Scientist: The target is the DUF7344 domain-containing protein from Halovivax.

Target sequence: MSEEPVTIGTILDLCRDQYCRIAIRTLAEEQRSMTIDELSKVIFRDIYQTPITEASEDVLTDIRTSLYHAHLPKLAAKGHVTYDAERQLVEPTEQLTGVHSTLSTFLAGDSPAGIAD

Starting minibinder: SEEYREARRLRDYYARRLARAERKAARGPLSGEEEMEYIRLRSQFRSWAEFYQAAIRYEEREAQ

Computed backbone of the complex, before any changes:
């Protein structure tokens, strides 16, 4: 899947899973390598907006497991990230930046409340 | 279009799950795990509702 234009349908397919959606945003905005552990903590805080506690360890494990087994392999196969499984490092590609940019434009152009405070 | 329907389907899916969680919360205190799941469902519902509204506006512009 090396298509130049990013469609809304492509974005829906990638963003259907909440963890995957936040991962795409985070990597596209940070523009650097991140570990799975670091990425998992960012995802957790984005969803729950609470301190990490003992009760949150199961959720963090679920996020890490989903990223490792499902989302990062999928993103890597589509060319959106490069993923070093041995080091558990993820790096965004330019294709990922395009996906994020298209989503942001779509939401901003048609949803002022979603963008504005 | 297909994007419109898919977004609506996902919003409705999470709305139903959120409603079920809300009914459970009304009957008594939620466990820590149930609270975490409730928060996750609310976040999912909000995200798909936003996407659906954007999709509706996009479809309206295409129809003009």
């Amino acid at each position: 899947m090396s298509e130049e234009p990013v469609t809304i349908g492509t974005i829906l397919d990638l963003c259907r899973d909440q963890y995957c959606r936040i991962a795409i945003r985070t990597l596209a905005e940070e523009q650097r390598s991140m570990t799975i552990d670091e990425l998992s903590k960012v995802i957790f805080r984005d969803i729950y907006q609470t301190p990490i506690t003992e009760a949150s360890e199961d959720v963090l494990t679920d996020i890490r497991t989903s990223l490792y087994h499902a989302h990062l392999p999928k993103l890597a196969a589509k060319g959106h990230v490069t993923y070093d499984a041995e080091r558990q490092l993820v790096e965004p590609t330019e294709q990922l930046t395009g996906v994020h940019s298209t989503l942001s434009t779509f939401l901003a152009g048609d949803s002022p409340a979603g963008i504005a405070d | 279009s297909e994007e419109y329907r898919e977004a609506r389907r996902l919003r409705d899916y999470y709305a139903r799950r959120l409603a079920r969680a809300e009914r459970k919360a009304a009957r008594g205190p939620l466990s820590g795990e149930e609270e975490m799941e409730y928060i996750r469902l609310r976040s999912q519902f909000r995200s798909w509702a936003e996407f659906y509204q954007a999709a509706i506006r996009y479809e309206e512009r295409e129809a003009q």

Colleague: All the structures and outcomes here are computed predictions, untested by experiment.

Scientist: What do Phe51Ile and Tyr58Lys do in the binder's second helix?

Colleague: They are predicted to be harmless, with no gain, so the starting design remains the parent. Phe51 nestles among target Ile8, Ile11, Leu12, Leu103 and Phe106, while the smaller isoleucine only skims that hydrophobic patch. Lys58 keeps tyrosine's contact with target Phe106 and adds Ile8, which may compensate.

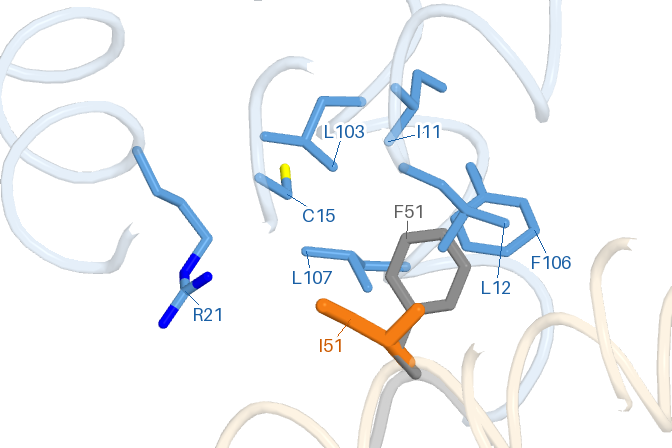
Phe51Ile is shown near target Ile11, Leu12 and Phe106, with the old side chain gray, the new one orange and target residues blue. Throughout, dashed lines are the polar contacts of just the one model drawn; only those that persist from model to model count as bonds in the text.

Scientist: And Glu50Thr with Glu59Phe, on the same helix?

Colleague: This mutant is predicted to bind more tightly and becomes the parent. Thr50 gives up glutamate's contact with target Leu107, while Phe59 brushes target Ile8 and Leu12, which Glu59 did not engage. A nonpolar ring plausibly suits those residues, but the binder also repositions, so neither substitution can take the credit.

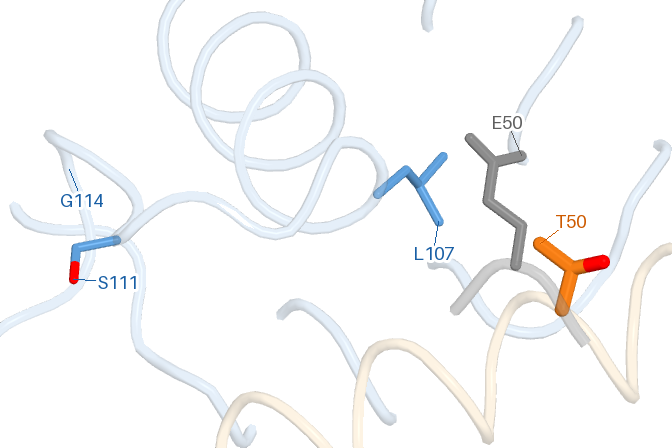
Glu50Thr is shown with target Leu107, Ser111 and Gly114.

Scientist: What about Ser43Pro, Ala54Arg and Ala55Ser?

Colleague: Together they are predicted to be very harmful, and the parent stays. In the parent, Ser43 hydrogen-bonds to target Gln18, Ala54 rests against target Phe106 and Leu107, and Ala55 lies near target Leu12 and Phe106. The mutant cannot be placed reliably on the target. Proline may disrupt the second helix, or arginine may crowd a hydrophobic spot.

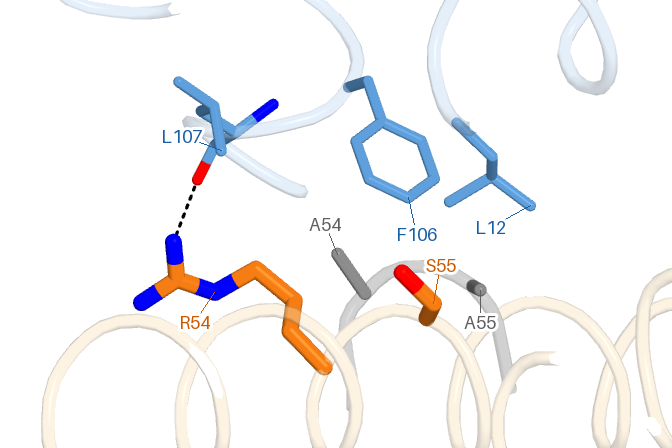
Ala54Arg and Ala55Ser are shown with target Leu12, Phe106 and Leu107.

Scientist: How does Trp48Asn fare, midway along that helix?

Colleague: It is predicted to bind much more tightly and is the new parent. Tryptophan hydrogen-bonds to the backbone of target Arg16, whereas asparagine bonds to target Arg21. Binder Phe51 gains contact with target Arg21 and Leu107, and Phe59 settles against target Leu12. I infer that the compact polar side chain lets its aromatic neighbours seat better.

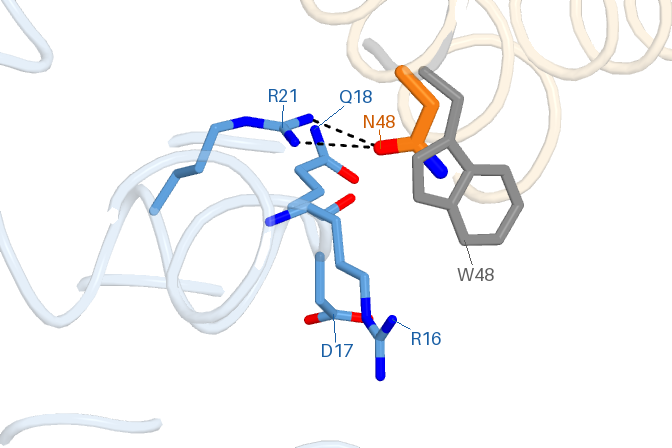
Trp48Asn is shown with target Arg16, Gln18 and Arg21.

Scientist: And Gln44Glu, one turn earlier?

Colleague: That is predicted to be neutral and is not kept. The binder moves somewhat, but both side chains only graze target Gln18, so the added charge seems to matter little.

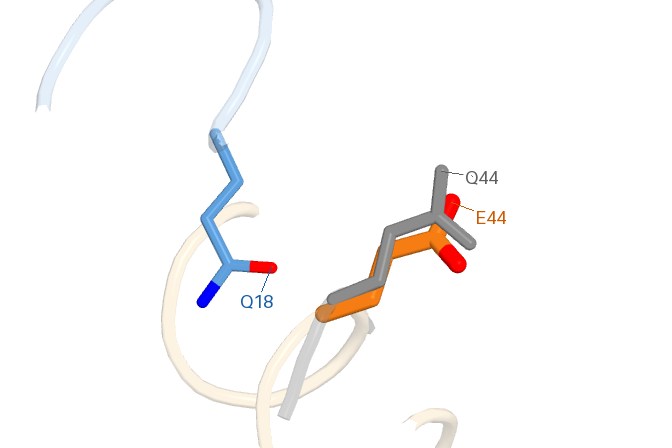
Gln44Glu is shown with target Gln18.

Scientist: What about Glu3Gln in the first helix and Arg46Lys in the second?

Colleague: Predicted binding hardly changes, so the parent stands. Gln3 makes a faint new contact with target Leu12, and neither basic residue at 46 engages the target consistently. Both positions look peripheral.

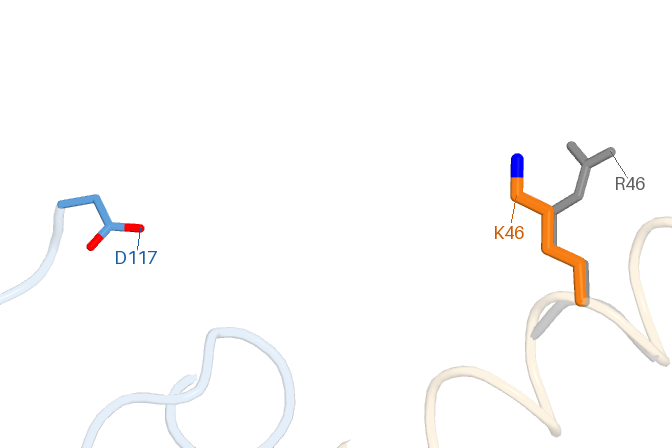
Arg46Lys is shown with target Asp117.

Scientist: What happens with Met36Leu, Ser43Trp and Asn48Glu in the second helix?

Colleague: The mutant is predicted to bind far more weakly and is dropped. Leu36 keeps methionine's contact with target Tyr48 but loses Phe44. Trp43 spreads over target Gln18, Ile22 and Ile47 without serine's hydrogen bond, and Glu48 loses the bond to target Arg21 despite their opposite charges. The binder sits differently, perhaps displaced by tryptophan's bulk, though any of the three could be responsible.

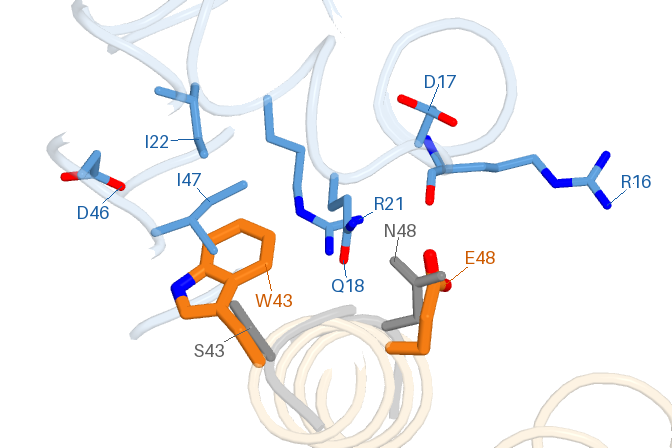
Ser43Trp and Asn48Glu are shown with target Gln18, Arg21, Ile22 and Ile47.

Scientist: And Glu35Met, Gln44Glu and Glu62Lys, spread along that helix?

Colleague: The combination is predicted to be helpful, and all three carry forward. Position 35 stays off the target, and Glu44, neutral alone, still just skims target Gln18. Lys62 forms a salt bridge with target Asp117 where glutamate had no partner, and binder Tyr52 gains a hydrogen bond to target Arg16. These contacts don't establish which substitution matters.

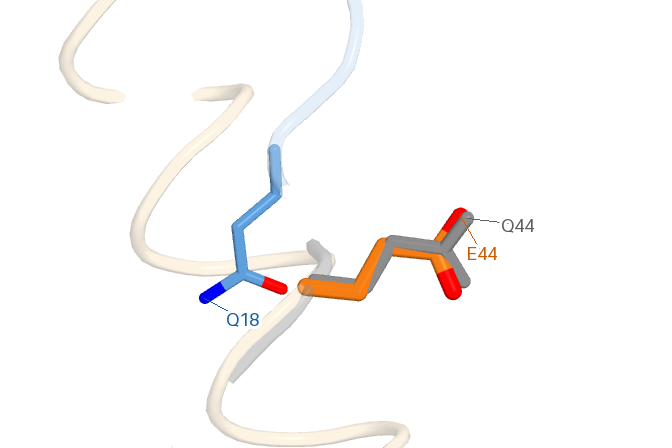
Gln44Glu is shown with target Gln18.

Scientist: What if Glu44Gln, Phe59Glu and Lys62Glu restore the starting residues there?

Colleague: Weaker binding is predicted, so the parent is retained. Position 44 keeps its light touch on target Gln18, but Glu59 loses the ring's contact with target Leu12, and Glu62 loses the salt bridge to target Asp117. Binder Ala55 also loses its packing with target Phe106. Swapping a ring for a charge beside leucine may contribute.

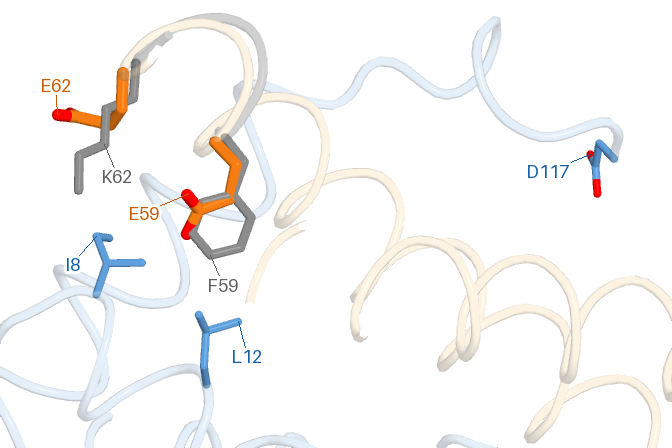
Lys62Glu and Phe59Glu are shown with target Ile8, Leu12 and Asp117.

Scientist: How about Tyr52Phe and Arg57Tyr, also in the second helix?

Colleague: The pair is predicted to be harmless but is not adopted. Phe52 lacks the hydroxyl for bonding to target Arg16 and leans against it instead. Tyr57 loses arginine's hydrogen bond to the backbone of target Leu107. Neither bond appears essential.

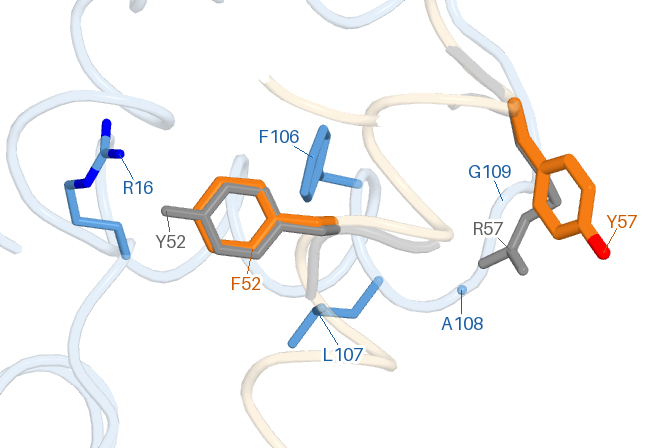
Arg57Tyr and Tyr52Phe are shown with target Arg16, Phe106 and Leu107.

Scientist: And Ile39Leu, early in that helix?

Colleague: It is predicted to make little difference, leaving the parent in place. Both isomers lie against target Tyr48, whose ring seems to accept either nonpolar shape.

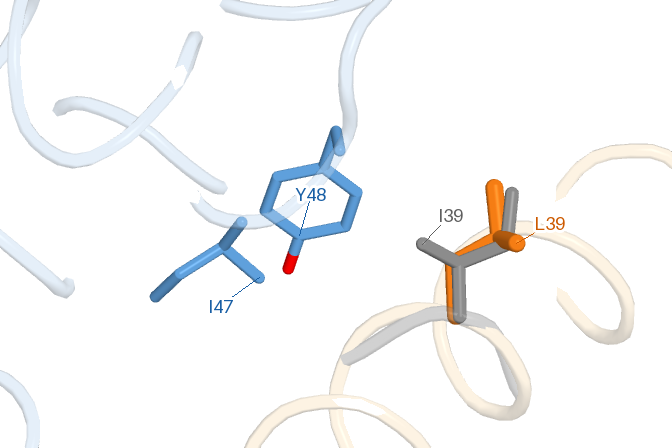
Ile39Leu is shown with target Ile47 and Tyr48.

Scientist: What do Phe51Thr and Ala54Met do?

Colleague: They are predicted to be strongly harmful and are discarded. The parent's Phe51 contacts target Ile11, Leu12, Cys15, Arg16, Arg21 and Phe106, while threonine hardly reaches Leu12. Met54 keeps alanine's partners, target Phe106 and Leu107, but binder Asn48 and the Ser47 backbone lose their hydrogen bonds to target Arg21. Threonine may be too small and polar for the pocket, or methionine may wedge the helix away.

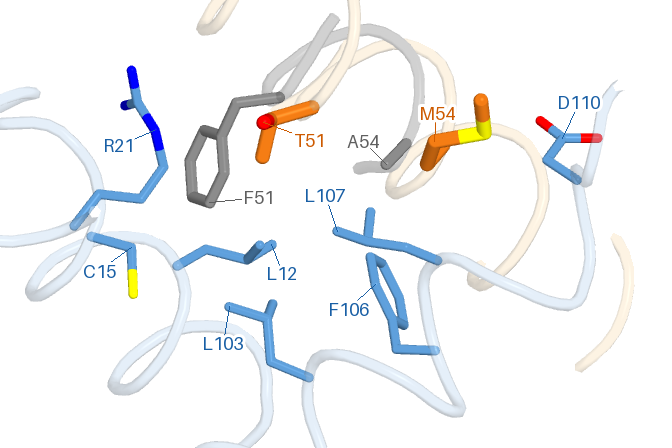
Phe51Thr and Ala54Met are shown with target Leu12, Cys15, Phe106 and Leu107.

Scientist: What about Arg40Lys, early in the second helix?

Colleague: The prediction is neutral, and arginine stays. Lysine also lies along target Tyr48, suggesting that either long basic side chain will serve.

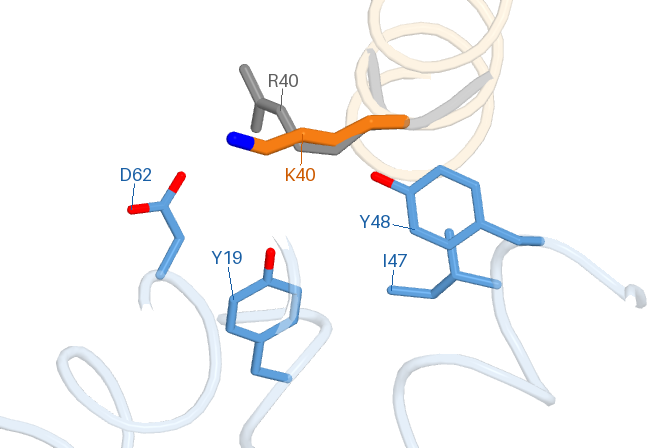
Arg40Lys is shown with target Ile47 and Tyr48.

Scientist: And Arg61Met with Lys62Gly, near the binder's C-terminus?

Colleague: These are predicted to be harmless, with no change of parent. Met61 keeps contact with target Pro112 but loses arginine's hydrogen bonds to the backbone of target Gly109 and Asp110. Gly62 gives up the salt bridge to target Asp117. Such polar links to a loop may be worth little, since water competes for them.

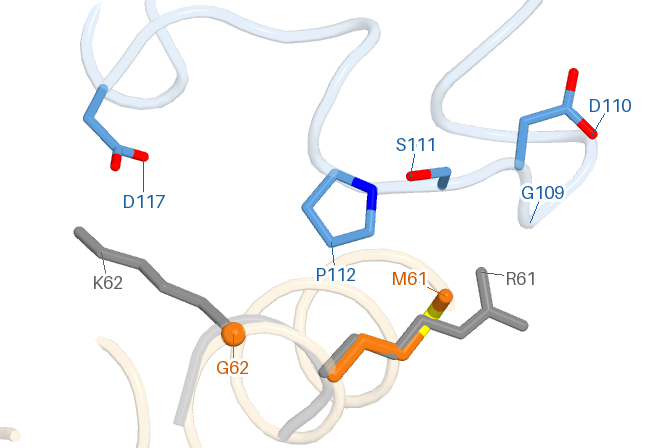
Arg61Met and Lys62Gly are shown with target Gly109, Asp110, Pro112 and Asp117.

Scientist: How do Tyr58Trp, Arg61Asn and Lys62Arg fare in the same region?

Colleague: Binding is predicted to be about as tight, and the parent continues. Trp58 still contacts target Ile8 and Ile115, but loses Pro112 and tyrosine's hydrogen bond to Asp117. The shorter Asn61 only brushes target Pro112, while Arg62 preserves the salt bridge. This end seems accommodating.

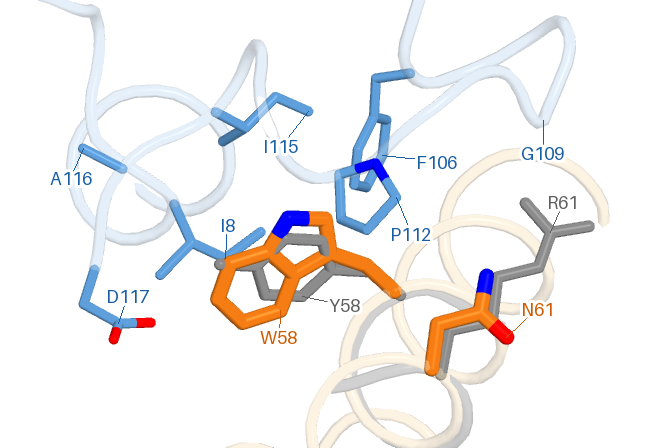
Tyr58Trp and Arg61Asn are shown with target Ile8, Pro112, Ile115 and Asp117.

Scientist: What about Ser43Ala, Glu44Asp and Tyr52Gln?

Colleague: Much weaker binding is predicted, so none is kept. Ala43 cannot make serine's hydrogen bond to target Gln18, Asp44 grazes Gln18 as glutamate does, and Gln52 loses the bond to target Arg16. Phe52 also lacks that bond without a penalty, so I suspect the missing serine hydroxyl or aromatic ring, or aspartate's poorer fit in a helix.

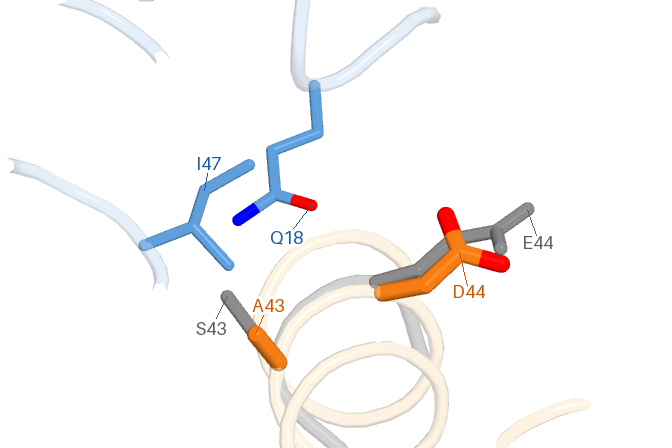
Ser43Ala and Glu44Asp are shown with target Gln18 and Ile47.

Scientist: And Ser43Asp, Phe51Tyr and Tyr58Trp?

Colleague: This mutant is predicted to bind far more weakly and is set aside. Asp43 still bonds to target Gln18, Tyr51 bonds to the backbone of target Ile11 but loses Leu12, and Trp58 adds bonds to the backbone of target Pro112 and Ile115. However, binder Tyr52 and the Ser47 backbone lose their bonds to target Arg16 and Arg21, respectively. Trp58 is tolerated in another mutant, so the cost may lie in burying a hydroxyl at 51 or a charge at 43.

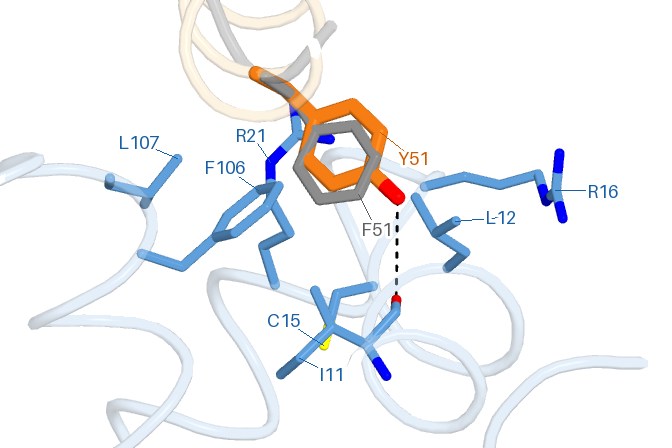
Phe51Tyr is shown with target Ile11, Leu12, Cys15 and Phe106.

Scientist: What do Glu44Leu, Thr50Glu and Lys62Glu do?

Colleague: They are predicted to be harmless overall, and the parent holds. Leu44 makes fuller contact with target Gln18, Glu50 just reaches target Leu107, and Glu62 forfeits the salt bridge to target Asp117. That bridge again looks dispensable, which points toward position 59 in the earlier triple reversion.

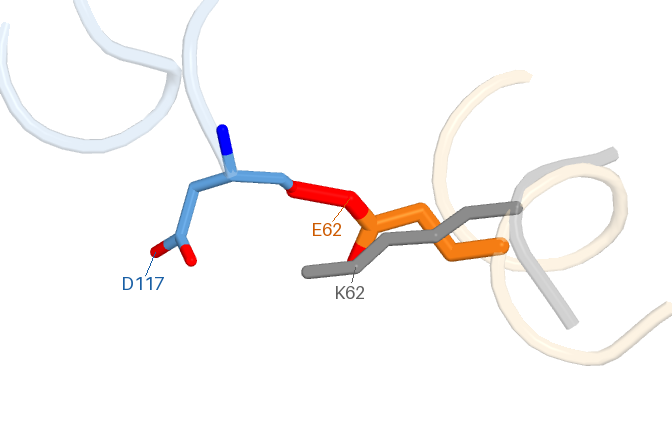
Lys62Glu is shown with target Asp117.

Scientist: And Leu10Lys, in the first helix?

Colleague: No real change is predicted, so leucine stays. Its glancing contact with target Arg16 disappears, as does binder Tyr52's bond to that residue, and neither seems to be needed.

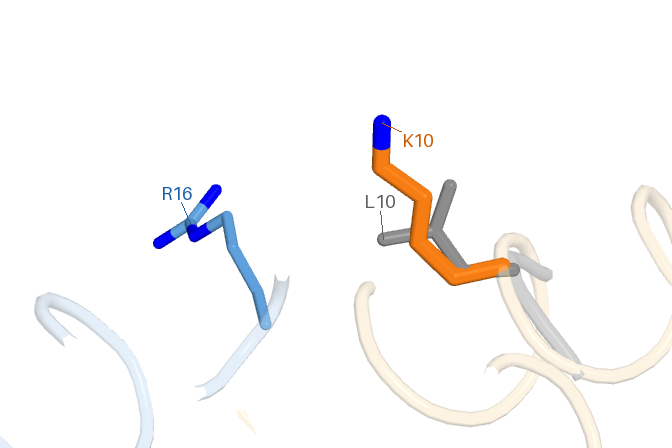
Leu10Lys is shown with target Arg16.

Scientist: Which design comes out best overall?

Colleague: The parent carrying Glu35Met, Gln44Glu, Trp48Asn, Glu50Thr, Glu59Phe and Glu62Lys. It is predicted to bind far more tightly than the starting design, with a confidently modelled interface.

Its sequence: SEEYREARRLRDYYARRLARAERKAARGPLSGEEMMEYIRLRSEFRSNATFYQAAIRYFERKAQ

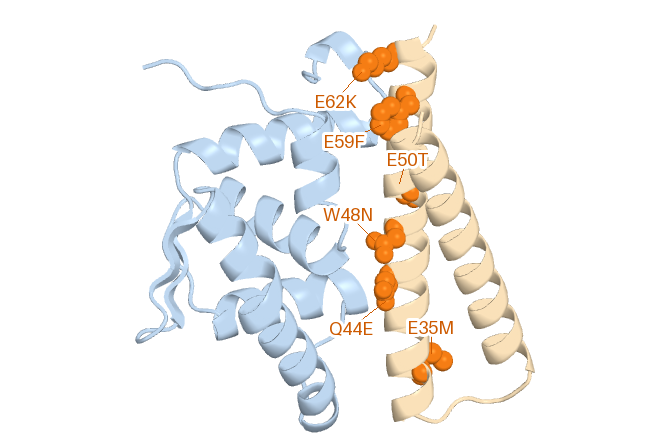
The final complex is shown with the target pale blue, the binder pale orange and side chains that differ from the start as orange spheres.

Scientist: So what does this target want from a binder?

Colleague: The predictions favor an interface carried by the second helix. Phe51 fills the hydrophobic pocket around target Ile11, Leu12 and Phe106, with small Ala54 and Ala55 beside it and nonpolar Phe59 against target Leu12. Compact polar residues suit the neighbouring patch: Ser43 for target Gln18, and Ser47 and Asn48 for target Arg21. Asparagine in place of tryptophan at 48 is the clearest single gain. Binder Met36, Ile39 and Arg40 cover target Tyr48, with similar side chains accepted at 39 and 40, while 57, 58, 61 and 62 tolerate variety.

The predictions argue against replacing Ser43, enlarging Ala54, or putting a hydroxyl at 51 or glutamate at 59, although those warnings all come from mutants with several substitutions.